Fitting a minibinder to a Fusobacterium DUF4252 protein

How does a small protein hold on to a surface where greasy and charged side chains lie side by side? That was the problem posed by this site on a DUF4252 domain-containing protein from Fusobacterium. Its strands carried valines and isoleucines among lysines, asparagines and threonines, with loops and a helical stretch alongside. A partner had to cover the hydrocarbon without stranding polar groups away from water.

The target sequence was: MRLLKFLFIFLLFANVSYSNIEDNVNTNKIIKNKYKITEMTDNYLKAEKINVISKKSIVKNILINNFPYESFLDLKKEYQGIANNDIEIKVDENDSFLVKKYMDLDGGTYTRIYNVFYYKNSILFSITCVVVSLDKNENIDLSQNEELKLLNELKSFYK

The starting binder, 64 residues long, was: MKLLKEKKDKNGRKTHEEWEDDDGDKTVIIRIHDPFDEKIELEFKEIAEDDFKLVSFKITQKFK

Computed backbone of the complex, before any changes:
């Protein structure tokens, strides 16, 4: 029993060693979605995108990297432990996690941060989406449909 | 360039700066200190009276 458990752990580490960006990430899809890839190695990809619509700005940052499954579980547990009125868990599934953060600053800066995670094949796919306005009358909340589109976009980058 | 306004959080870290150039056009810098994403910086420039456009951003991630 204990020997089989050790073998399973060893296979997990070996599997992480074989999961690279080129084989598991559809970089053409990222570019087609208008992201600029700013950094890419065998184990790591960073990309970014900015949209300005009227007085609202939407900034998206993609980070994709090798990531242990237990670390993904620990990440979810940490958010679950601090969830409150300003940190709202919107999606909590086996392979997907979405957190909405309210970061309103004194003086009328209204900000929402959406952290979106998708875990597959020892790779963590993540988007940080910042929606910000200097105008308090702008609606900076994403709808549930827009939140789902963020998650579906992120899942589409798996090859 | 003239500093018009500055705000800090409870830990003394800058969260909001407002600057004015010699022509009276404003620049606003927003800094967000997120425990999971270490720093988000946003720069807005005035393109018309009370109309601002995001011209620069930087997101420093903790999980690299």
């Amino acid at each position: 029993m204990r020997l089989l458990k050790f073998l399973f752990i060893f296979l997990l580490f070996a599997n992480v060693s074989y999961s690279n960006i080129e084989d598991n990430v559809n970089t053409n899809k990222i570019i087609k979605n208008k992201y600029k890839i700013t950094e890419m190695t065998d184990n790591y990809l960073k990309a970014e995108k900015i949209n300005v619509i009227s007085k609202k700005s939407i900034v998206k940052n993609i980070l994709i990297n090798n990531f242990p499954y237990e670390s993904f579980l620990d990440l979810k547990k940490e958010y679950q432990g601090i969830a409150n009125n300003d940190i709202e868990i919107k999606v909590d599934e086996n392979d997907s996690f979405l957190v909405k953060k309210y970061m309103d600053l004194d003086g009328g800066t209204y900000t929402r941060i959406y952290n979106v995670f998708y875990y597959k094949n020892s790779i963590l796919f993540s988007i940080t989406c910042v929606v910000v306005s200097l105008d308090k009358n702008e609606n900076i909340d994403l709808s549930q449909n827009e939140e789902l589109k963020l998650l579906n976009e992120l899942k589409s980058f798996y090859k | 360039m003239k500093l018009l306004k500055e705000k800090k959080d409870k830990n003394g870290r800058k969260t909001h700066e407002e600057w004015e150039d010699d022509d009276g056009d404003k620049t606003v810098i927003i800094r967000i200190h997120d425990p999971f994403d270490e720093k988000i910086e946003l720069e807005f420039k005035e393109i018309a009276e009370d109309d601002f456009k995001l011209v620069s951003f930087k997101i420093t991630q903790k999980f690299k």

All the structures here were computed, and every outcome was judged from those models rather than measured. Each design was made from the best one so far, which I will call the incumbent, and compared with it.

We began with F63Y, which left the predicted grip on the target about the same. In a loop near the binder's end, F63 had rested against L75 on a target helix, whereas the tyrosine lay against the target's loop residue F67. One hydrophobic partner had apparently substituted for another, and the starting design remained the incumbent.

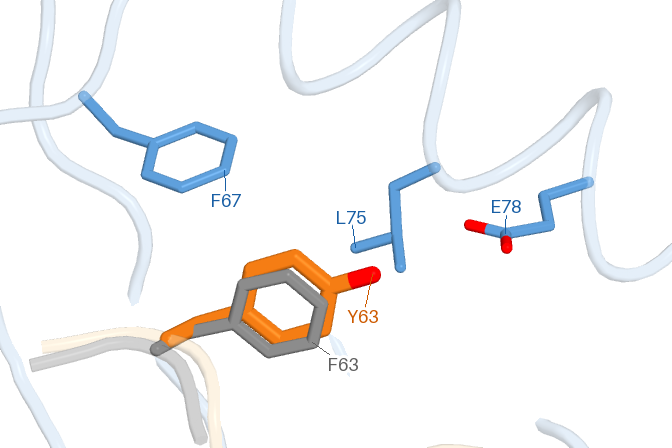
F63Y near target F67, L75 and E78, with the old side chain in gray, the new one in orange and target residues in blue, as in all the close-ups. The close-ups each come from a single predicted structure, whose polar contacts are dashed; the text follows the consensus of the predictions, so the two can differ.

The computed effect of L42M was neutral. On the binder's fourth strand, leucine and methionine both leaned on the target's V132. A flexible hydrocarbon-rich chain of similar size seemed able to do the same job, and the leucine stayed.

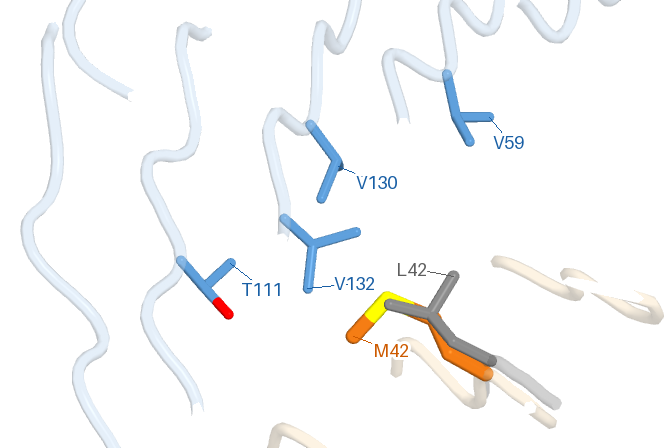
L42M beside target V59, T111, V130 and V132.

With Q61M, the binder was expected to bind much as before. Its loop glutamine had touched target L63 and hydrogen-bonded to target T128. Methionine gave up the bond but nestled against both residues, so packing may have compensated. The mutation was not kept.

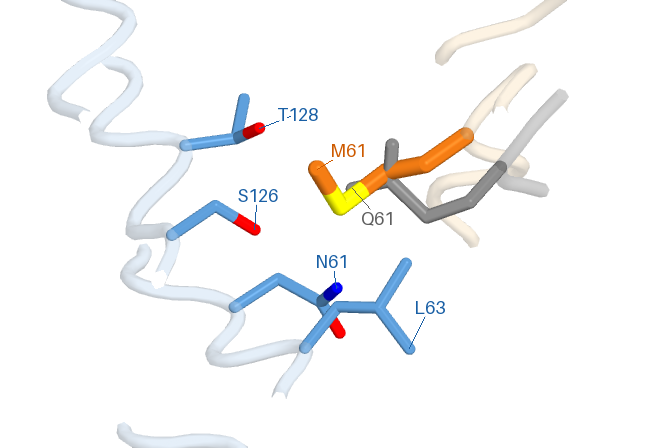
Q61M among target N61, L63, S126 and T128.

For F44H/D50E, the prediction was a decrease in binding, and the complex could not be modelled reliably. The binder's F44, on strand four, had covered target V132 and L134, while its loop residue D50 had no regular partner. A polar histidine against those greasy residues was the likelier culprit, although the pair could not settle that. Both were dropped.

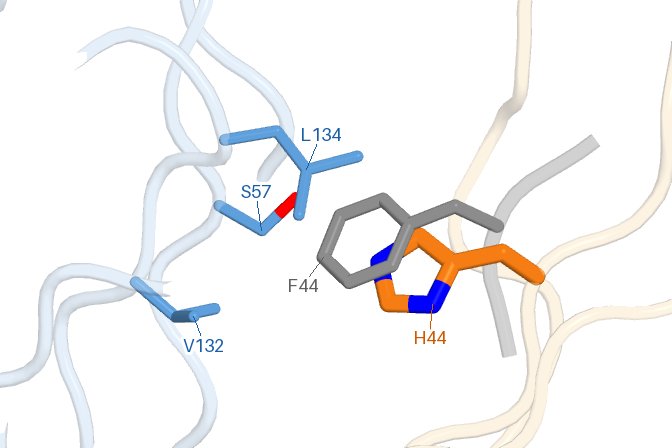
F44H with target S57, V132 and L134.

Adding I32E/F57N left the modelled grip roughly unchanged. On binder strand three, I32 had met target M103 and T111; the glutamate lay along K101, M103 and I113 and hydrogen-bonded to N115. On strand five, F57 had covered target E48, I50 and V59; the asparagine instead hydrogen-bonded to E48 and N61. But the binder sat in a different pose, so this did not show that polar residues suited the original one. The incumbent stood.

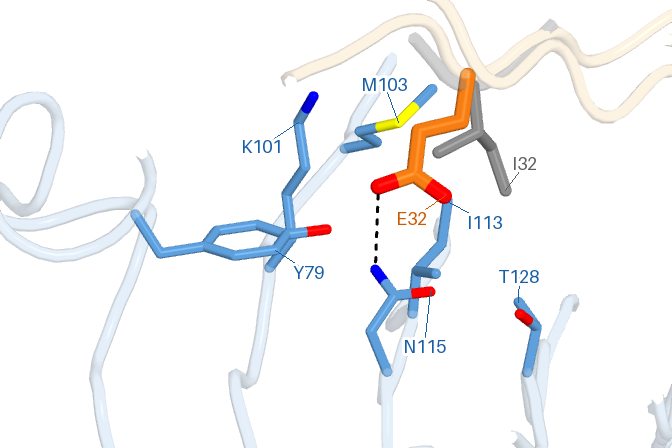
I32E with target Y79, K101, M103, I113, N115 and T128, the old binder laid onto the new pose.

The predicted effect of V28I/I32T was neutral. Binder position 28, on strand three and previously out of contact, now grazed target L134. Threonine at 32, branched like isoleucine, kept target M103 and exchanged T111 for I113. Elsewhere, binder E38 formed a salt bridge with target K101, and binder F63 reached target F117. These new contacts brought no net gain, and neither mutation was retained.

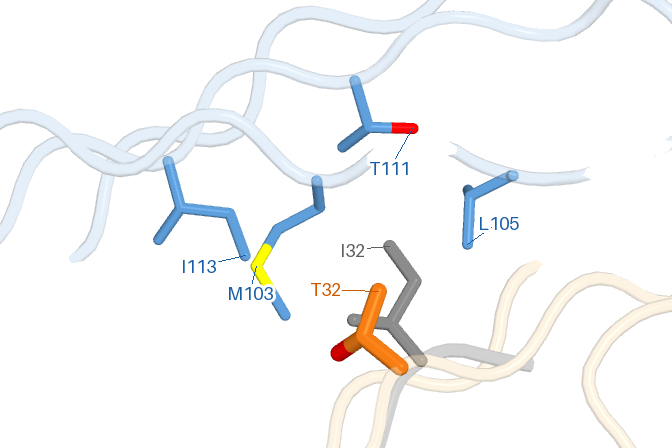
I32T beside target M103, L105, T111 and I113.

With F44L, the binder was predicted to bind less avidly. The phenylalanine had spanned target V132 and L134, but leucine kept no lasting contact with the target. Being hydrophobic was apparently not enough here. Together with the histidine design, this suggested a need for a large nonpolar side chain, and F44 stayed.

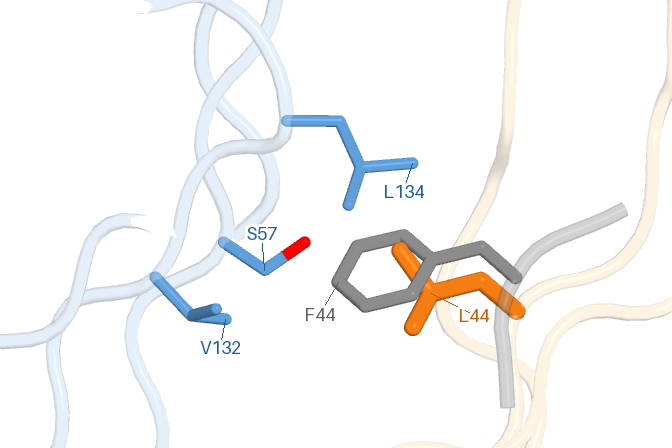
F44L with target S57, V132 and L134.

For I40A/L54I, computed binding fell sharply, and no dependable pose emerged. Binder I40, on strand four, had lain against target I113 and V130, and binder L54, on strand five, against target I50 and S57. Alanine removed most of one side chain, while isoleucine moved the other's branch closer to the backbone. Either could have spoiled the fit, and the pair was discarded.

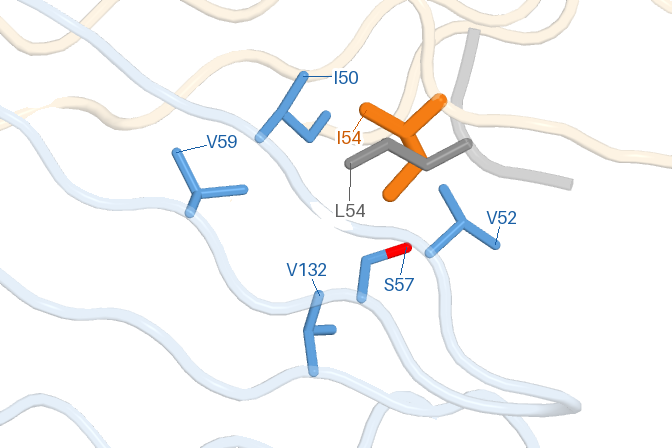
L54I among target I50, V52, S57, V59 and V132.

Introducing F63I made little difference to the predicted grip. The binder's ring had reached target L75, whereas isoleucine only brushed target L63, N65 and F67. As with tyrosine, losing the L75 contact carried no evident cost, which suggested a forgiving position. The incumbent was unchanged.

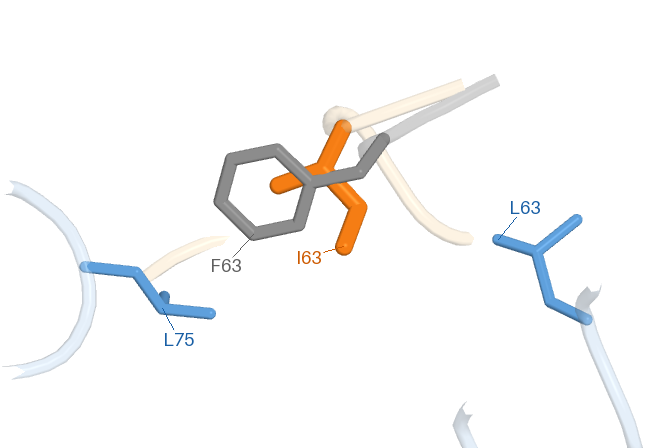
F63I near target L63 and L75.

The modelled effect of L54R was strongly negative, and the binder could no longer be placed with confidence. Its leucine had fitted against target I50 and S57, where a long, charged arginine would plausibly be crowded or poorly solvated. This single mutation showed that position 54 was sensitive. With the earlier isoleucine design it hinted that shape mattered too, and leucine was retained.

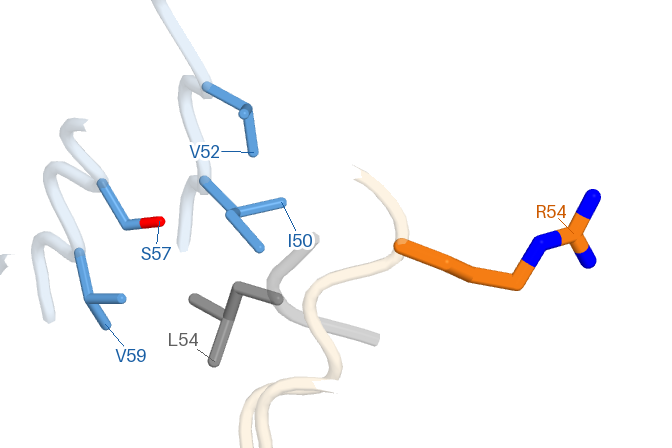
L54R with target I50, V52, S57 and V59, the variant laid onto the earlier design's pose.

With I40V/L42A, the binder was expected to hold less tightly. Valine at 40 kept target V130 but no longer reached I113, and alanine at 42 lost target V132. Binder F57 also shifted from target E48 and I50 toward V130. Shortening two neighbors on one strand probably left the hydrophobic center underfilled, though I could not divide the blame. Neither was carried forward.

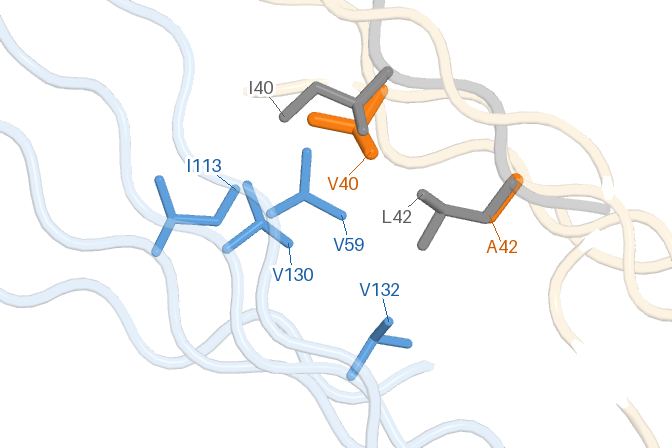
I40V/L42A facing target V59, I113, V130 and V132.

For K5Q, the calculation showed no real change in binding. Neither lysine nor glutamine at this spot on the binder's first strand engaged the target consistently, so the charge seemed dispensable. Binder F63 and K64 lost their contacts with target L75 and Y44 without evident penalty. The incumbent remained.

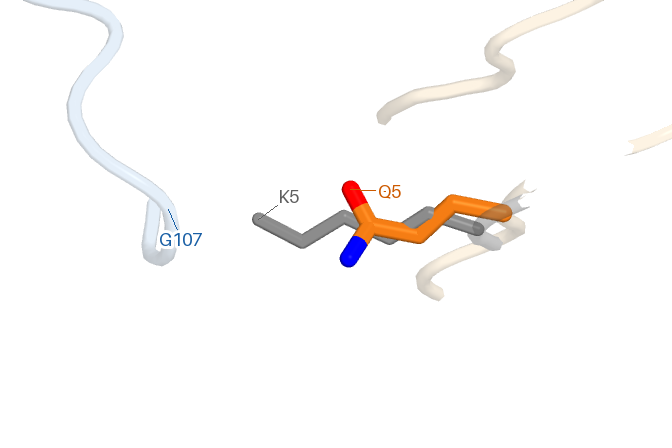
K5Q with target G107.

Putting in D50G left the computed grip where it was. The binder's loop aspartate had no stable partner, and glycine came only into glancing contact with target K55. This tolerance fitted the suspicion that F44H had been the trouble in F44H/D50E, although glutamate was never tried alone. The glycine was not kept.

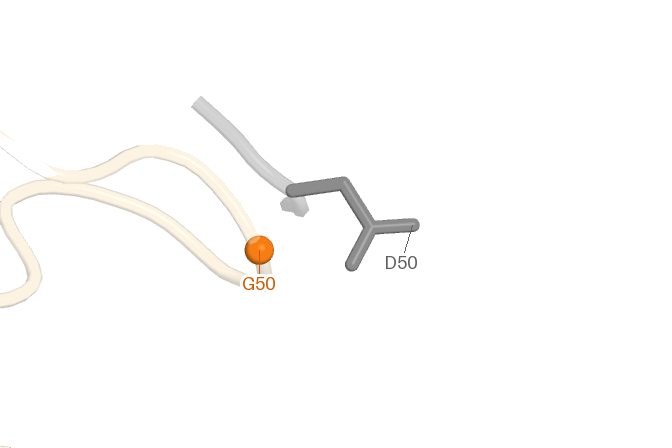
D50G, with no target residue close enough to be drawn.

The predicted effect of D34T was strongly positive. On binder strand three, the aspartate had lain against target K101 and formed a salt bridge with it. Threonine turned to target M103, while binder E38 took over the bridge and binder F63 reached target F117. Those last two contacts had also appeared with V28I/I32T without benefit, so they were unlikely to be the whole explanation. My inference was that a carboxylate was costly to bury beside a methionine, particularly when another acid could serve the lysine. This design became the incumbent.

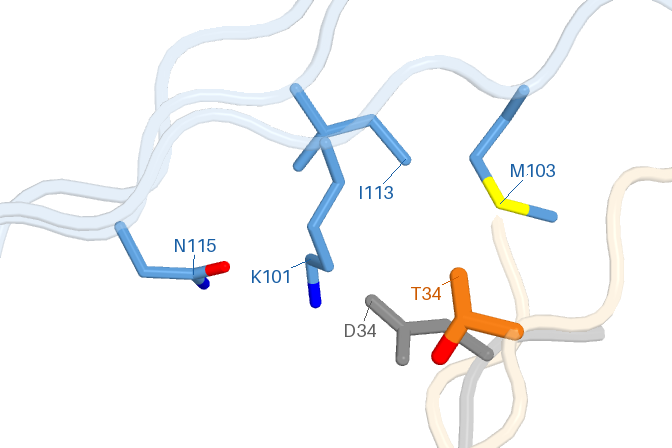
D34T among target K101, M103, I113 and N115.

With K39R, the binder was predicted to bind less well. Neither side chain at this position on binder strand four made a persistent contact with the target, and the charge was conserved. The contacts did not explain the loss. The D34T design stayed in place.

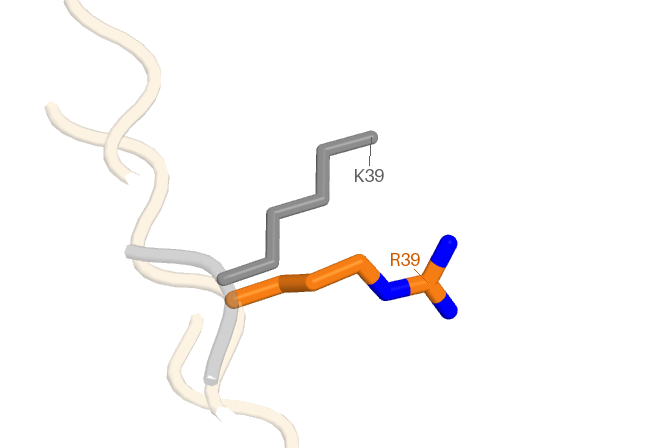
K39R, with no target residue near enough to be shown.

For H16R/T34A, computed binding increased. On binder strand two, histidine had only skimmed target G107 and T109, while arginine hydrogen-bonded to the backbone of G107. A long donor suits a glycine-rich loop, whose backbone is readily accessible. Alanine at 34 traded threonine's firmer contact with target M103 for light ones with K101, M103 and I113, and remained uncharged. Binder T15 also settled against target L105, and binder P35 against target I82. Neither mutation could be credited alone, and both entered the new incumbent.

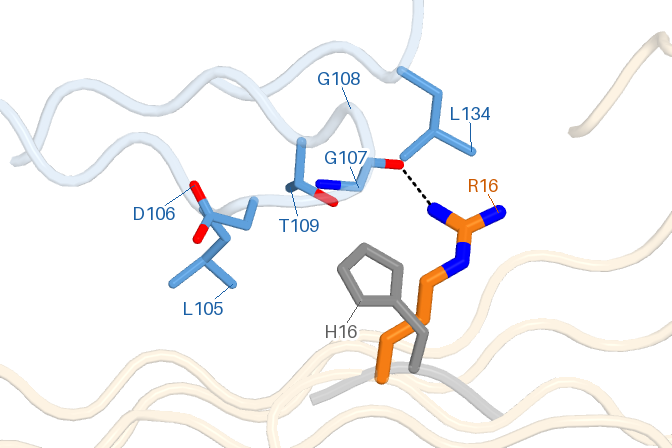
H16R beside target L105, D106, G107, G108, T109 and L134.

Adding K53R did not noticeably alter the modelled grip. On binder strand five, lysine and arginine alike just grazed target V52, which offered nothing to a positive charge. The lysine was kept.

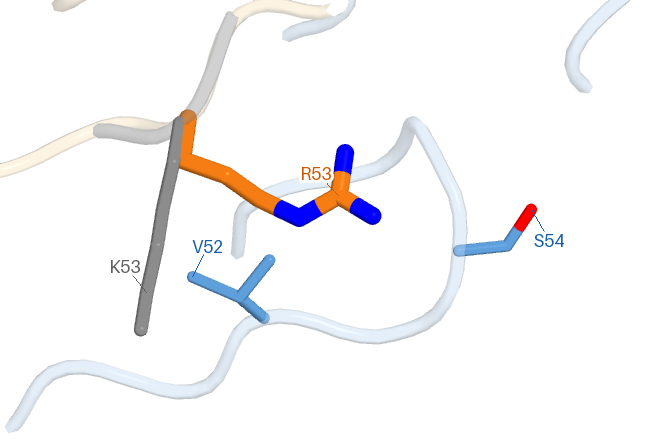
K53R near target V52 and S54.

The expected effect of E17Q was neutral. This residue on binder strand two had no sustained contact with the target as either acid or amide, which probably explained why its charge mattered little. The incumbent carried on.

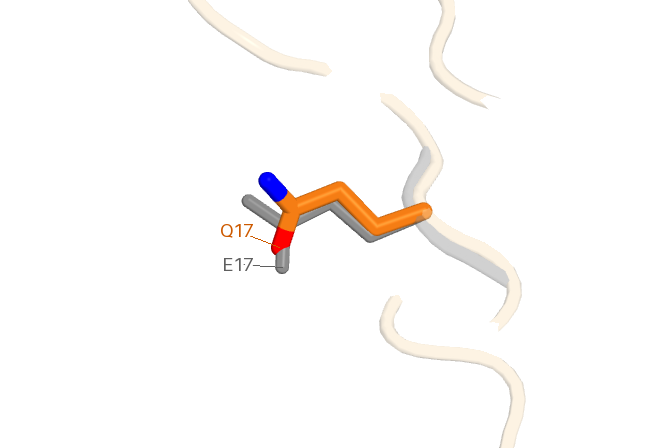
E17Q, with no target residue within drawing range.

With E38L/K64R, the binder was predicted to bind less avidly. On binder strand four, E38 had formed a salt bridge with target K101 and a hydrogen bond with N115; leucine replaced these with packing against target I113 and T128. At the binder's end, K64 had rested on target L63, and arginine lost that contact. Binder K7, T15 and F36 also let go of target G107, L105 and I82, respectively. Leaving the target's lysine and asparagine without their partner was a plausible cause, but it was not isolated. Both mutations were rejected.

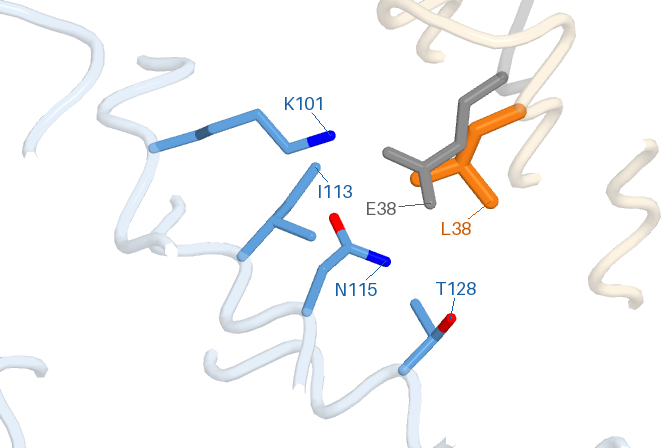
E38L with target K101, I113, N115 and T128.

The best design overall was therefore the one produced by H16R/T34A, which differed from the start by H16R/D34A. Its predicted binding was far better than the starting binder's, and its interface was modelled with confidence.

Its sequence was: MKLLKEKKDKNGRKTREEWEDDDGDKTVIIRIHAPFDEKIELEFKEIAEDDFKLVSFKITQKFK

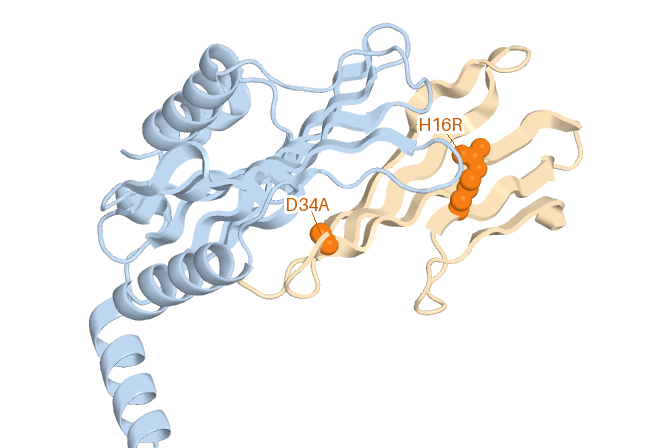
The whole final complex, with the target in pale blue, the binder in pale orange and the side chains that differ from the start as orange spheres.

So what did this target want? The predictions favored a well-filled hydrophobic center: binder I40 against target I113 and V130, leucine or methionine at 42 against V132, a large nonpolar ring at 44 over V132 and L134, and leucine at 54 beside S57. Designs that shrank these side chains, or put histidine at 44 or arginine at 54, fared worse. Around that center, binder I30, F36 and F52 covered target T109, the helix at Y79 and I82, and L134, although none was tested by mutation.

At the polar margins, the predictions favored a small uncharged residue at binder position 34 over aspartate, which gave the clearest single gain. With less certainty, since the evidence came from paired mutations, they favored glutamate at 38 for target K101 and N115, and arginine at 16 for the backbone of target G107. Binder positions 5, 17, 32, 50, 53, 61 and 63 allowed some latitude, while arginine at 39 was disfavored for reasons the contacts did not reveal. In these models, it paid to keep the greasy center full and to avoid a second acid beside the target's K101 and M103.